The target is a DUF305 domain-containing protein from Phytohabitans.

Target sequence: MSRWLLLSLLLLVGCSAAPAARPSTSDPPAAATDVMFLQMLLPHHRQGVELAGLGRTRGTRTDLTLLAAAIESTQRDEVETMSGWLREAGAPETAPPATDGADPHAAHGGLPGTSAVEIAALHASTGTEFERRFLTTMMSHQGDAIRLAKMELASGKDPRIRAFATRIELSRVAQLEQMQHLLDTAT

Starting binder sequence: MEDILTEEEAEEIVDILFELFHEAMKNGDKELLKELLEIIEYLMKNSETAKKNSYYYMVLMFTKLAVKQ

In silico complex, binder last:
Amino acid sequence: MSRWLLLSLLLLVGCSAAPAARPSTSDPPAAATDVMFLQMLLPHHRQGVELAGLGRTRGTRTDLTLLAAAIESTQRDEVETMSGWLREAGAPETAPPATDGADPHAAHGGLPGTSAVEIAALHASTGTEFERRFLTTMMSHQGDAIRLAKMELASGKDPRIRAFATRIELSRVAQLEQMQHLLDTAT
Amino acid sequence: MEDILTEEEAEEIVDILFELFHEAMKNGDKELLKELLEIIEYLMKNSETAKKNSYYYMVLMFTKLAVKQ
């Protein structure tokens, strides 16, 4: 069958009135993608608030403690925003497991985050060692957020959540640059 | 069963999986999304390193949702 015959047949069918639009189902892919992004990012952000709080309270360099306080405050507000959107969607604040029955947090194979070992090492460190560990830990943590934001921008549909993902990406790139500078000037 | 991937191999492959996902979404390429999902599921079934890597979880879940369109 030639492509011209198929195109001609489609043109003849296209002269008919468009069928009535069917209502969307309760689970469209666009809404599911946006919800998945929030479910992955929200618990990650709550950990980020706790990590930033350590930098604010235990840092000794003024520029580091001010940056940590700004991160903590901003991410706390972002947690409230994401929590509100998940509540609006009637969705839980945790991502579903990738496989049957397993807790994705127990093996660190399910969700991005800072490991318990890494958190313990941060708590055990002091002075300059603490500040270097904090900066490297926080930079890795914010890199996860950038990767998640990019997945939402590639596949998400809700314009409010896409705009939020853009702000996450831009602000976290700026934070990585600032933290790299602090790391480069540490002694 | 032995793991089919080293940690270095798993990190290199997952970056490729992200690039394929972004390309498939940009082009509306549903066939690439289906092939990508099969590859990710195979790797996670046959590699404990991939299964425990949070980036494999991330690309898996987004790809599953994209295929269901």

No experiment stands behind the structures or binding outcomes described here; all are computed predictions.

The first mutant carries Q69D, and its predicted consequence for complex formation is negligible. Neither the glutamine nor the aspartate version of the binder's last residue yields a reliable placement on the target, so there are no contacts to compare. The starting design remains the reference, the best design so far, on which each new mutant is built.

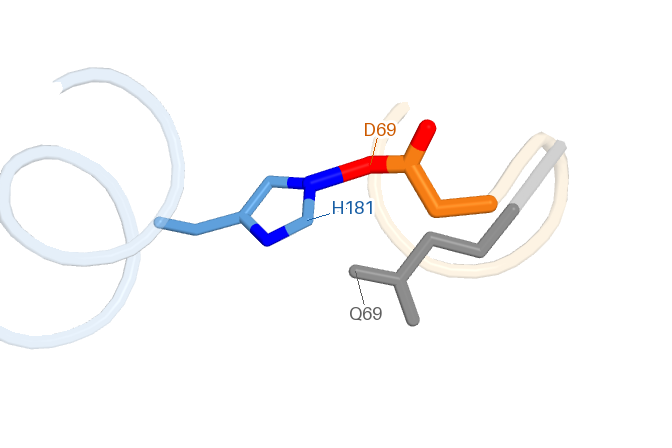
Q69D, with the old side chain in gray, the new one in orange and target H181 in blue. Only one of the repeated predictions is pictured each time, with dashes for its possible hydrogen bonds; the text goes by what most predictions agree on, which may be fewer bonds.

The computed verdict on Y55D is greatly improved binding. The binder now takes a defined position, with D55, in its third helix, lying against target R147 and forming a salt bridge to it, despite the like charge of target D144 nearby. A small polar side chain that can engage the arginine probably suits this spot better than a bulky ring. This mutant becomes the reference.

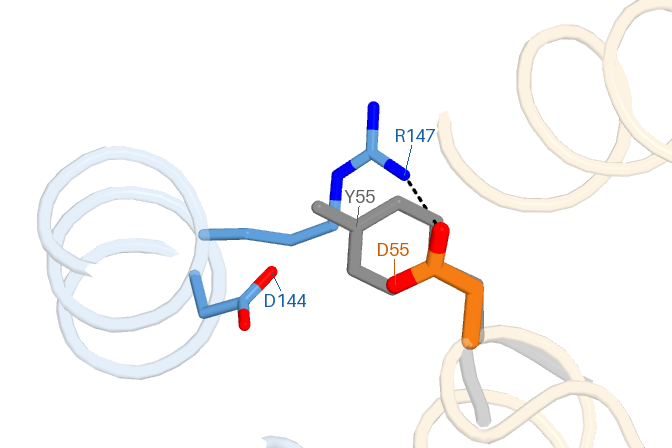
Y55D with target D144 and R147.

As a result of Q69D, retried on this new background, predicted affinity is essentially neither gained nor lost. The glutamine hydrogen-bonds to target T33, whereas the aspartate rests against target D27 and P28, apparently an even exchange. The edit is not kept.

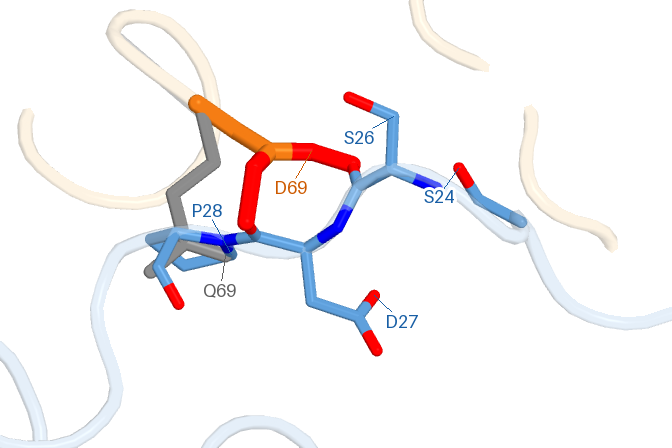
Q69D with target S24, S26, D27 and P28.

For M58Y with L65F, both in the third helix, the modelled consequence for complex formation is a large loss. Binder M58 lies among target P112, R147, L148 and M151; tyrosine keeps only L148 of these and meets target D144. At binder position 65, phenylalanine retains target A32 and M36 but gives up T33. The binder shifts, its M61 reaching target P96 and its M25 leaving target A154. The rigid rings may fit less well than the aliphatic chains, though their effects cannot be separated.

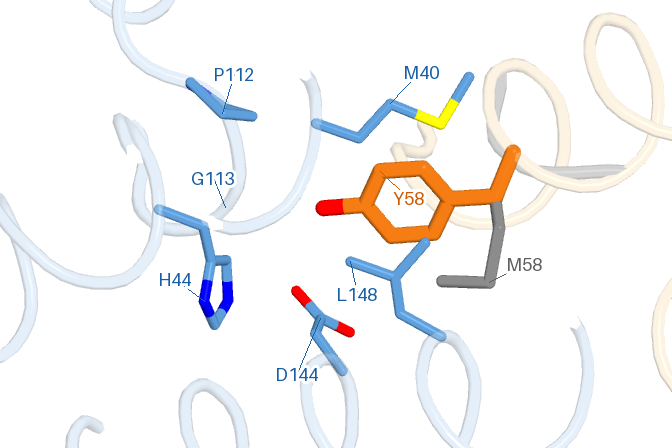
M58Y with target M40, P112, D144 and L148.

The predicted verdict on F21R with Y57K is sharply reduced binding. In the reference, F21 of the first helix covers target M151 and S155, while binder Y57 nestles among target M40, A98, G110 and L111 and hydrogen-bonds to the backbone of target P96. The mutant has no dependable placement, plausibly because flexible, charged chains replace rings on largely nonpolar surfaces.

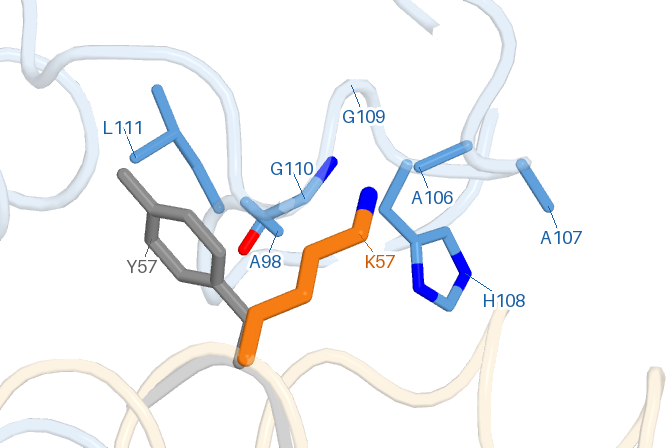
Y57K with target A98, G110 and L111.

As a result of Y57W and M58R together, much of the expected affinity is lost, and the complex can no longer be modelled with confidence. Tryptophan is larger than tyrosine and lacks its hydroxyl, while arginine would bring a positive charge beside target R147 and L148. Either could be responsible.

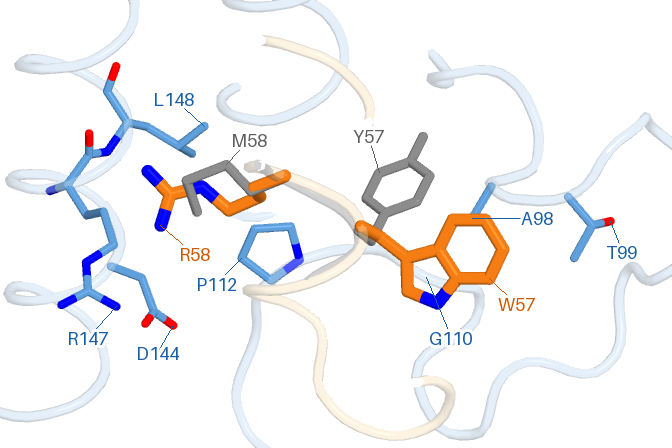
Y57W and M58R with target A98, G110, P112, R147 and L148.

The next mutant pairs F18V with F62Q, and the predicted consequence is a severe loss of binding. Binder F18, in the first helix, lies on target R147 and M151, and binder F62, in the third, contacts target T33, F37, M40, L148 and M151. With one ring replaced by a short side chain and the other by a polar one, no convincing complex emerges, which suggests that at least one provides essential hydrophobic packing.

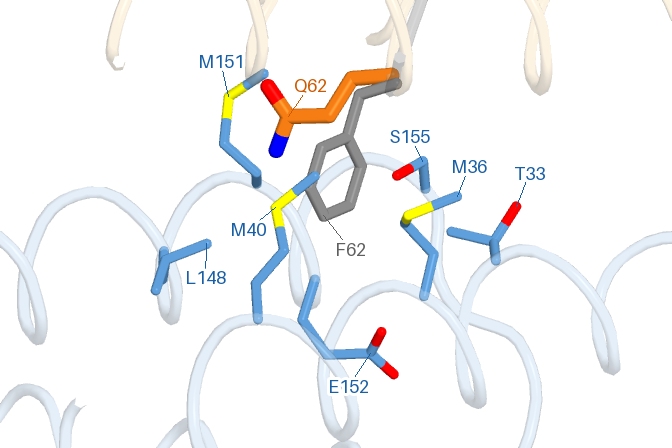
F62Q with target T33, M40, L148 and M151.

The verdict on Y57F alone is far weaker predicted binding, with the binder's position left uncertain. Phenylalanine keeps the ring but cannot donate tyrosine's hydrogen bond to the backbone of target P96. Since only the hydroxyl is removed, that bond is probably an important anchor. The reference still carries Y55D alone.

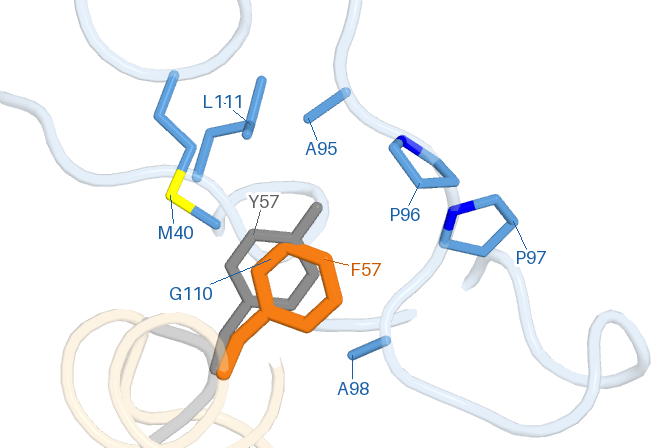
Y57F with target M40, P96, A98 and L111.

As a result of D15E and K52P, computed affinity rises. Binder position 15, in the first helix, forms a salt bridge with target R147 both before and after. In a binder loop, K52 has no lasting target contact, and P52 only grazes target H105. The binder shifts on the target. Glutamate's longer reach or proline's stiffening of the loop might help, but the contacts do not settle the matter. Both edits enter the reference.

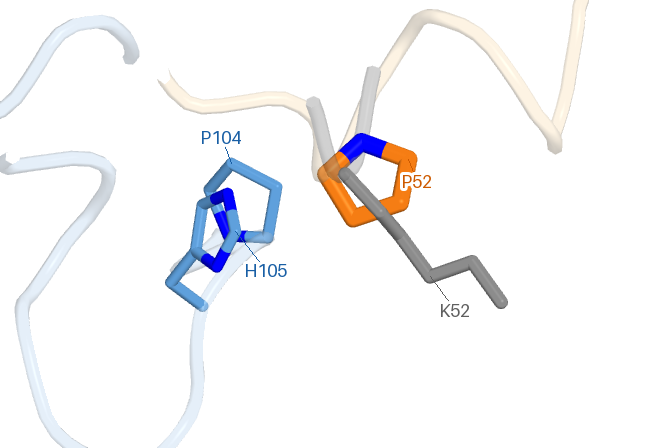
K52P with target P104 and H105.

For M25R with M58G, the expected consequence for complex formation is a heavy loss. Binder M25, in the first helix, rests on target A154 and S155, and binder M58 on target R147, L148 and M151; the mutant cannot be placed reliably. Glycine removes a side chain and tends to loosen a helix, while arginine puts charge on a packing surface, so both are plausible causes.

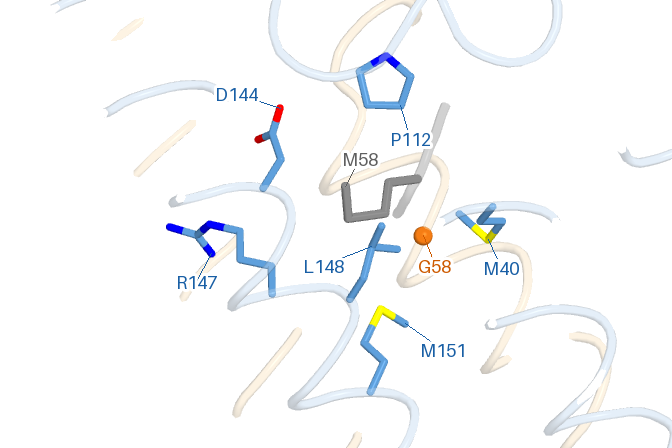
M58G with target R147, L148 and M151.

The modelled verdict on E38K with D55N is roughly unchanged binding. Binder position 38, in the second helix, makes no steady contact with either charge. N55 lies against target R147 and replaces the salt bridge with a hydrogen bond, while binder Q69 loses its bond to target T33. Relief of the repulsion from target D144 may offset the lost ion pair, so a charge at binder position 55 seems dispensable. Neither edit is kept.

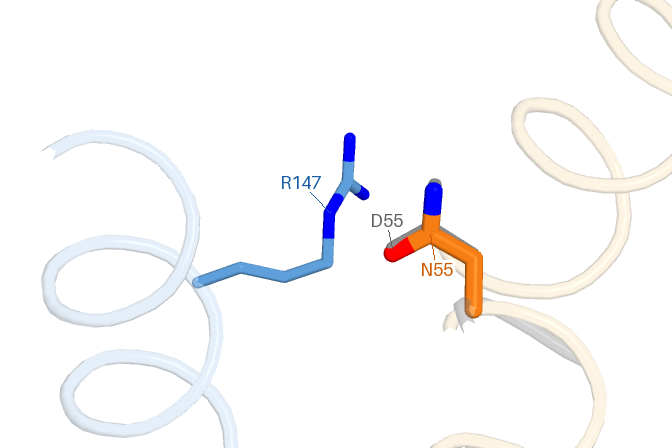
D55N with target R147.

As a result of I4L and E35K, predicted affinity hardly moves. Neither binder position, one in the opening loop and one in the second helix, holds a persistent contact before or after. The binder shifts and its L65 leaves target T33, at no evident cost. The reference stands.

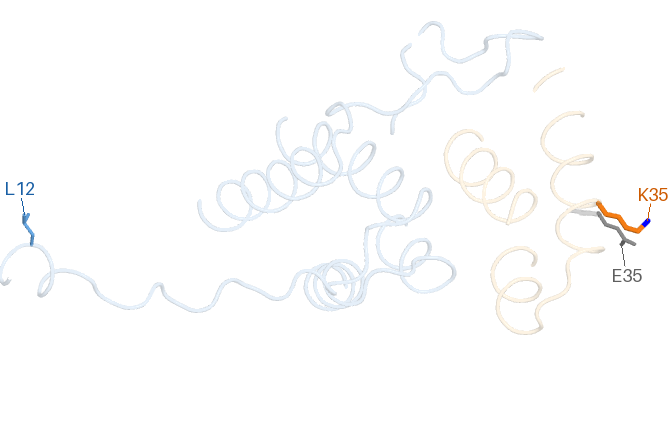
E35K with target L12.

When F18V is combined with G28W, the computed consequence for complex formation is a large loss. Valine only brushes target M151, where the phenylalanine covered both it and target R147. Tryptophan gives a previously unengaged position in a binder loop contacts with target P28 and P29, and the binder sits in a different orientation. New contacts evidently need not make a better interface.

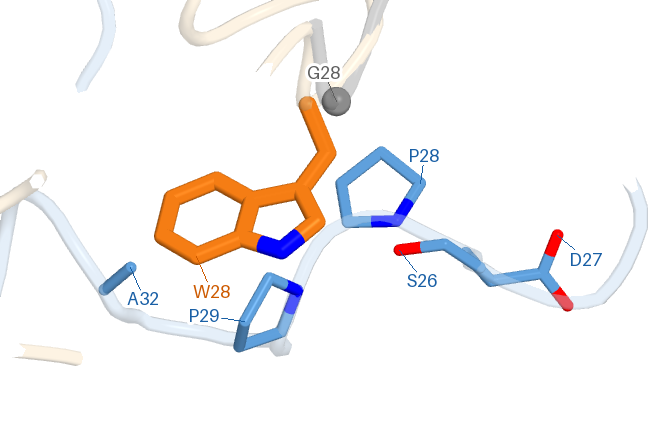
G28W with target P28, P29 and A32.

The predicted verdict on L65A with Q69D is improved binding. Alanine keeps contact with target A32 and T33 but releases M36. Where Q69 had a hydrogen bond to target T33, D69 keeps such a bond, adds bonds to the backbone of target A32 and T33, and lies against target A31 and A32. Binder M61 gains target P96, and binder F62 leaves target T33. Aspartate is well suited to accepting hydrogen bonds from the free backbone amides at the start of a helix. Because Q69D alone made little difference on earlier backgrounds, the smaller alanine may be what lets it approach, although no mutant isolates L65A. Both edits are carried forward.

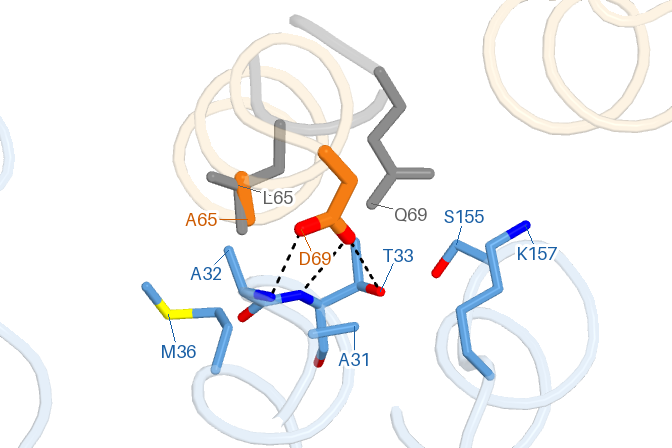
L65A and Q69D with target A31, A32, T33 and M36.

As a result of M58R alone, expected affinity falls steeply, and no trustworthy complex remains. The methionine sits among target M40, P112, R147 and L148. Arginine would probably have to bury its charge among nonpolar residues and next to another arginine.

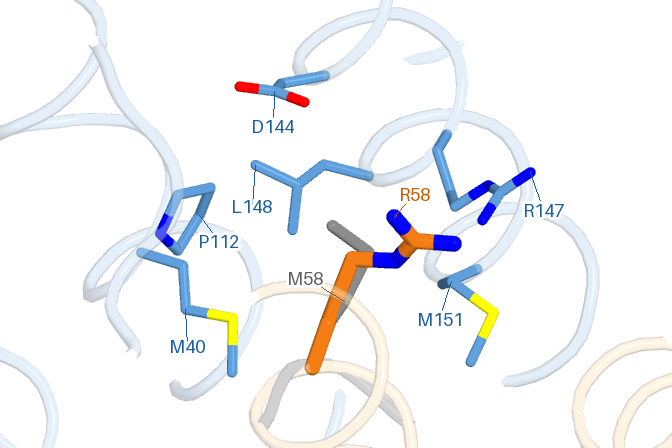
M58R with target M40, P112, R147 and L148.

For F18M with F21M, the predicted consequence is a major loss of binding. Binder M18 still meets target R147 and M151, but binder M21 keeps only target M151, losing S155. The salt bridge from binder E15 to target R147 disappears, and binder M58 trades target R147 for M151. Hydrophobicity alone seems insufficient: the flat, rigid shape of one or both rings may hold the neighboring contacts in place.

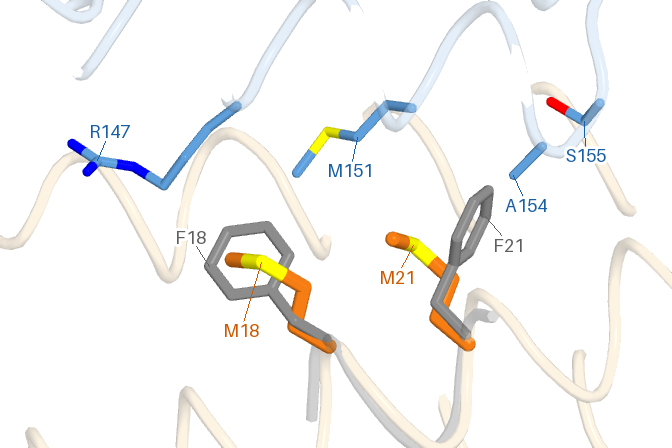
F18M and F21M with target R147, M151, A154 and S155.

The computed verdict on E15D with A66L is greatly reduced binding. In the third helix, A66 scarcely reaches target T33, whereas leucine presses on target P28, T33 and S155. The binder shifts, and its D15 makes no salt bridge to target R147. Binder F21 loses target S155, binder A65 loses target A32, binder M58 moves from target R147 to D144, and binder F62 regains target T33. Since D15 formed the salt bridge in an earlier reference, shortness alone is an unlikely explanation; the leucine may act as a wedge.

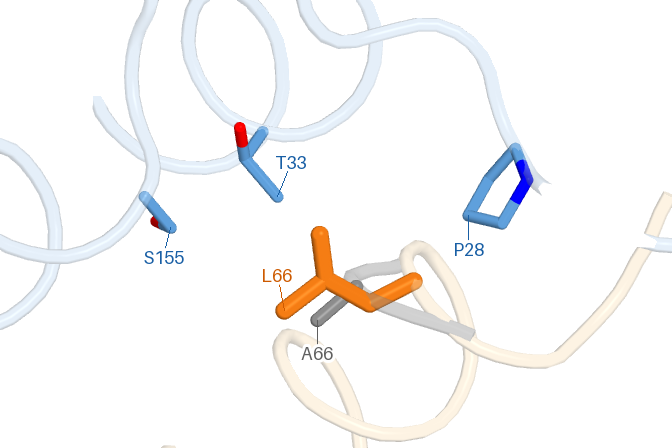
A66L with target P28, T33 and S155.

As a result of F62R, modelled affinity drops sharply, and the binder has no well-defined placement. The phenylalanine occupies a hydrophobic pocket of target M36, F37, M40, L148 and M151, whose side chains presumably offer a buried charge little compensation for the water it sheds.

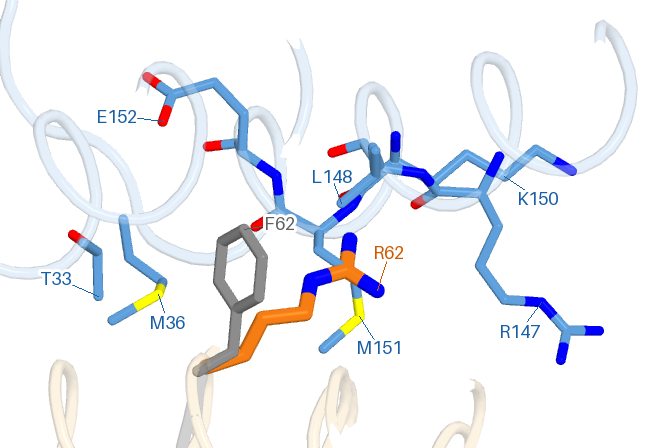
F62R with target M36, L148 and M151.

The best design overall carries D15E, K52P, Y55D, L65A and Q69D. It is predicted to bind far better than the starting design, through a confidently modelled interface.

Final binder sequence: MEDILTEEEAEEIVEILFELFHEAMKNGDKELLKELLEIIEYLMKNSETAKPNSDYYMVLMFTKAAVKD

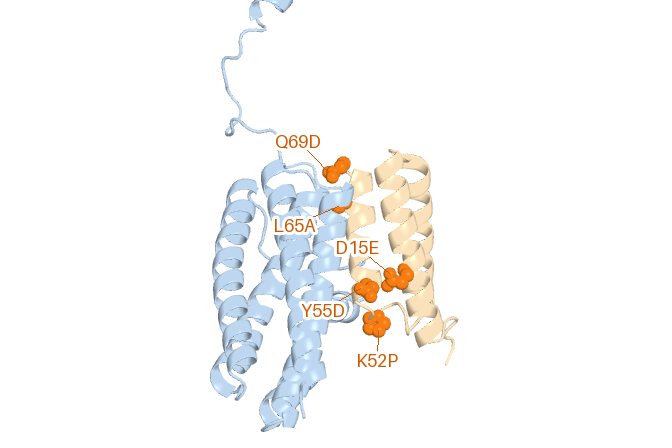
The final complex, with the target in pale blue, the binder in pale orange and the side chains that differ from the start as orange spheres.

The predictions favor a binder that covers this target's methionine-rich surface with its first and third helices. In the third, they favor Y57 with its hydroxyl bonded to the backbone of target P96, a flexible nonpolar M58, and an aromatic F62 in the hydrophobic pocket, with M61 packing alongside. In the first, they favor the rings of F18 and F21 over target M151, while binder H22 and M25 extend the contact to target A154.

At the edges, the favored partners for target R147 are an acidic residue at binder position 15, glutamate in the best design, and a small polar one at 55, either aspartate or asparagine. Against target A32 and T33, the predictions prefer a small A65 paired with D69. They disfavor arginine at binder positions 58 and 62 and removal of the Y57 hydroxyl. On the less direct evidence of paired edits, they also disfavor replacing the rings at binder positions 18 and 21 or adding bulk at 58, 65 or 66.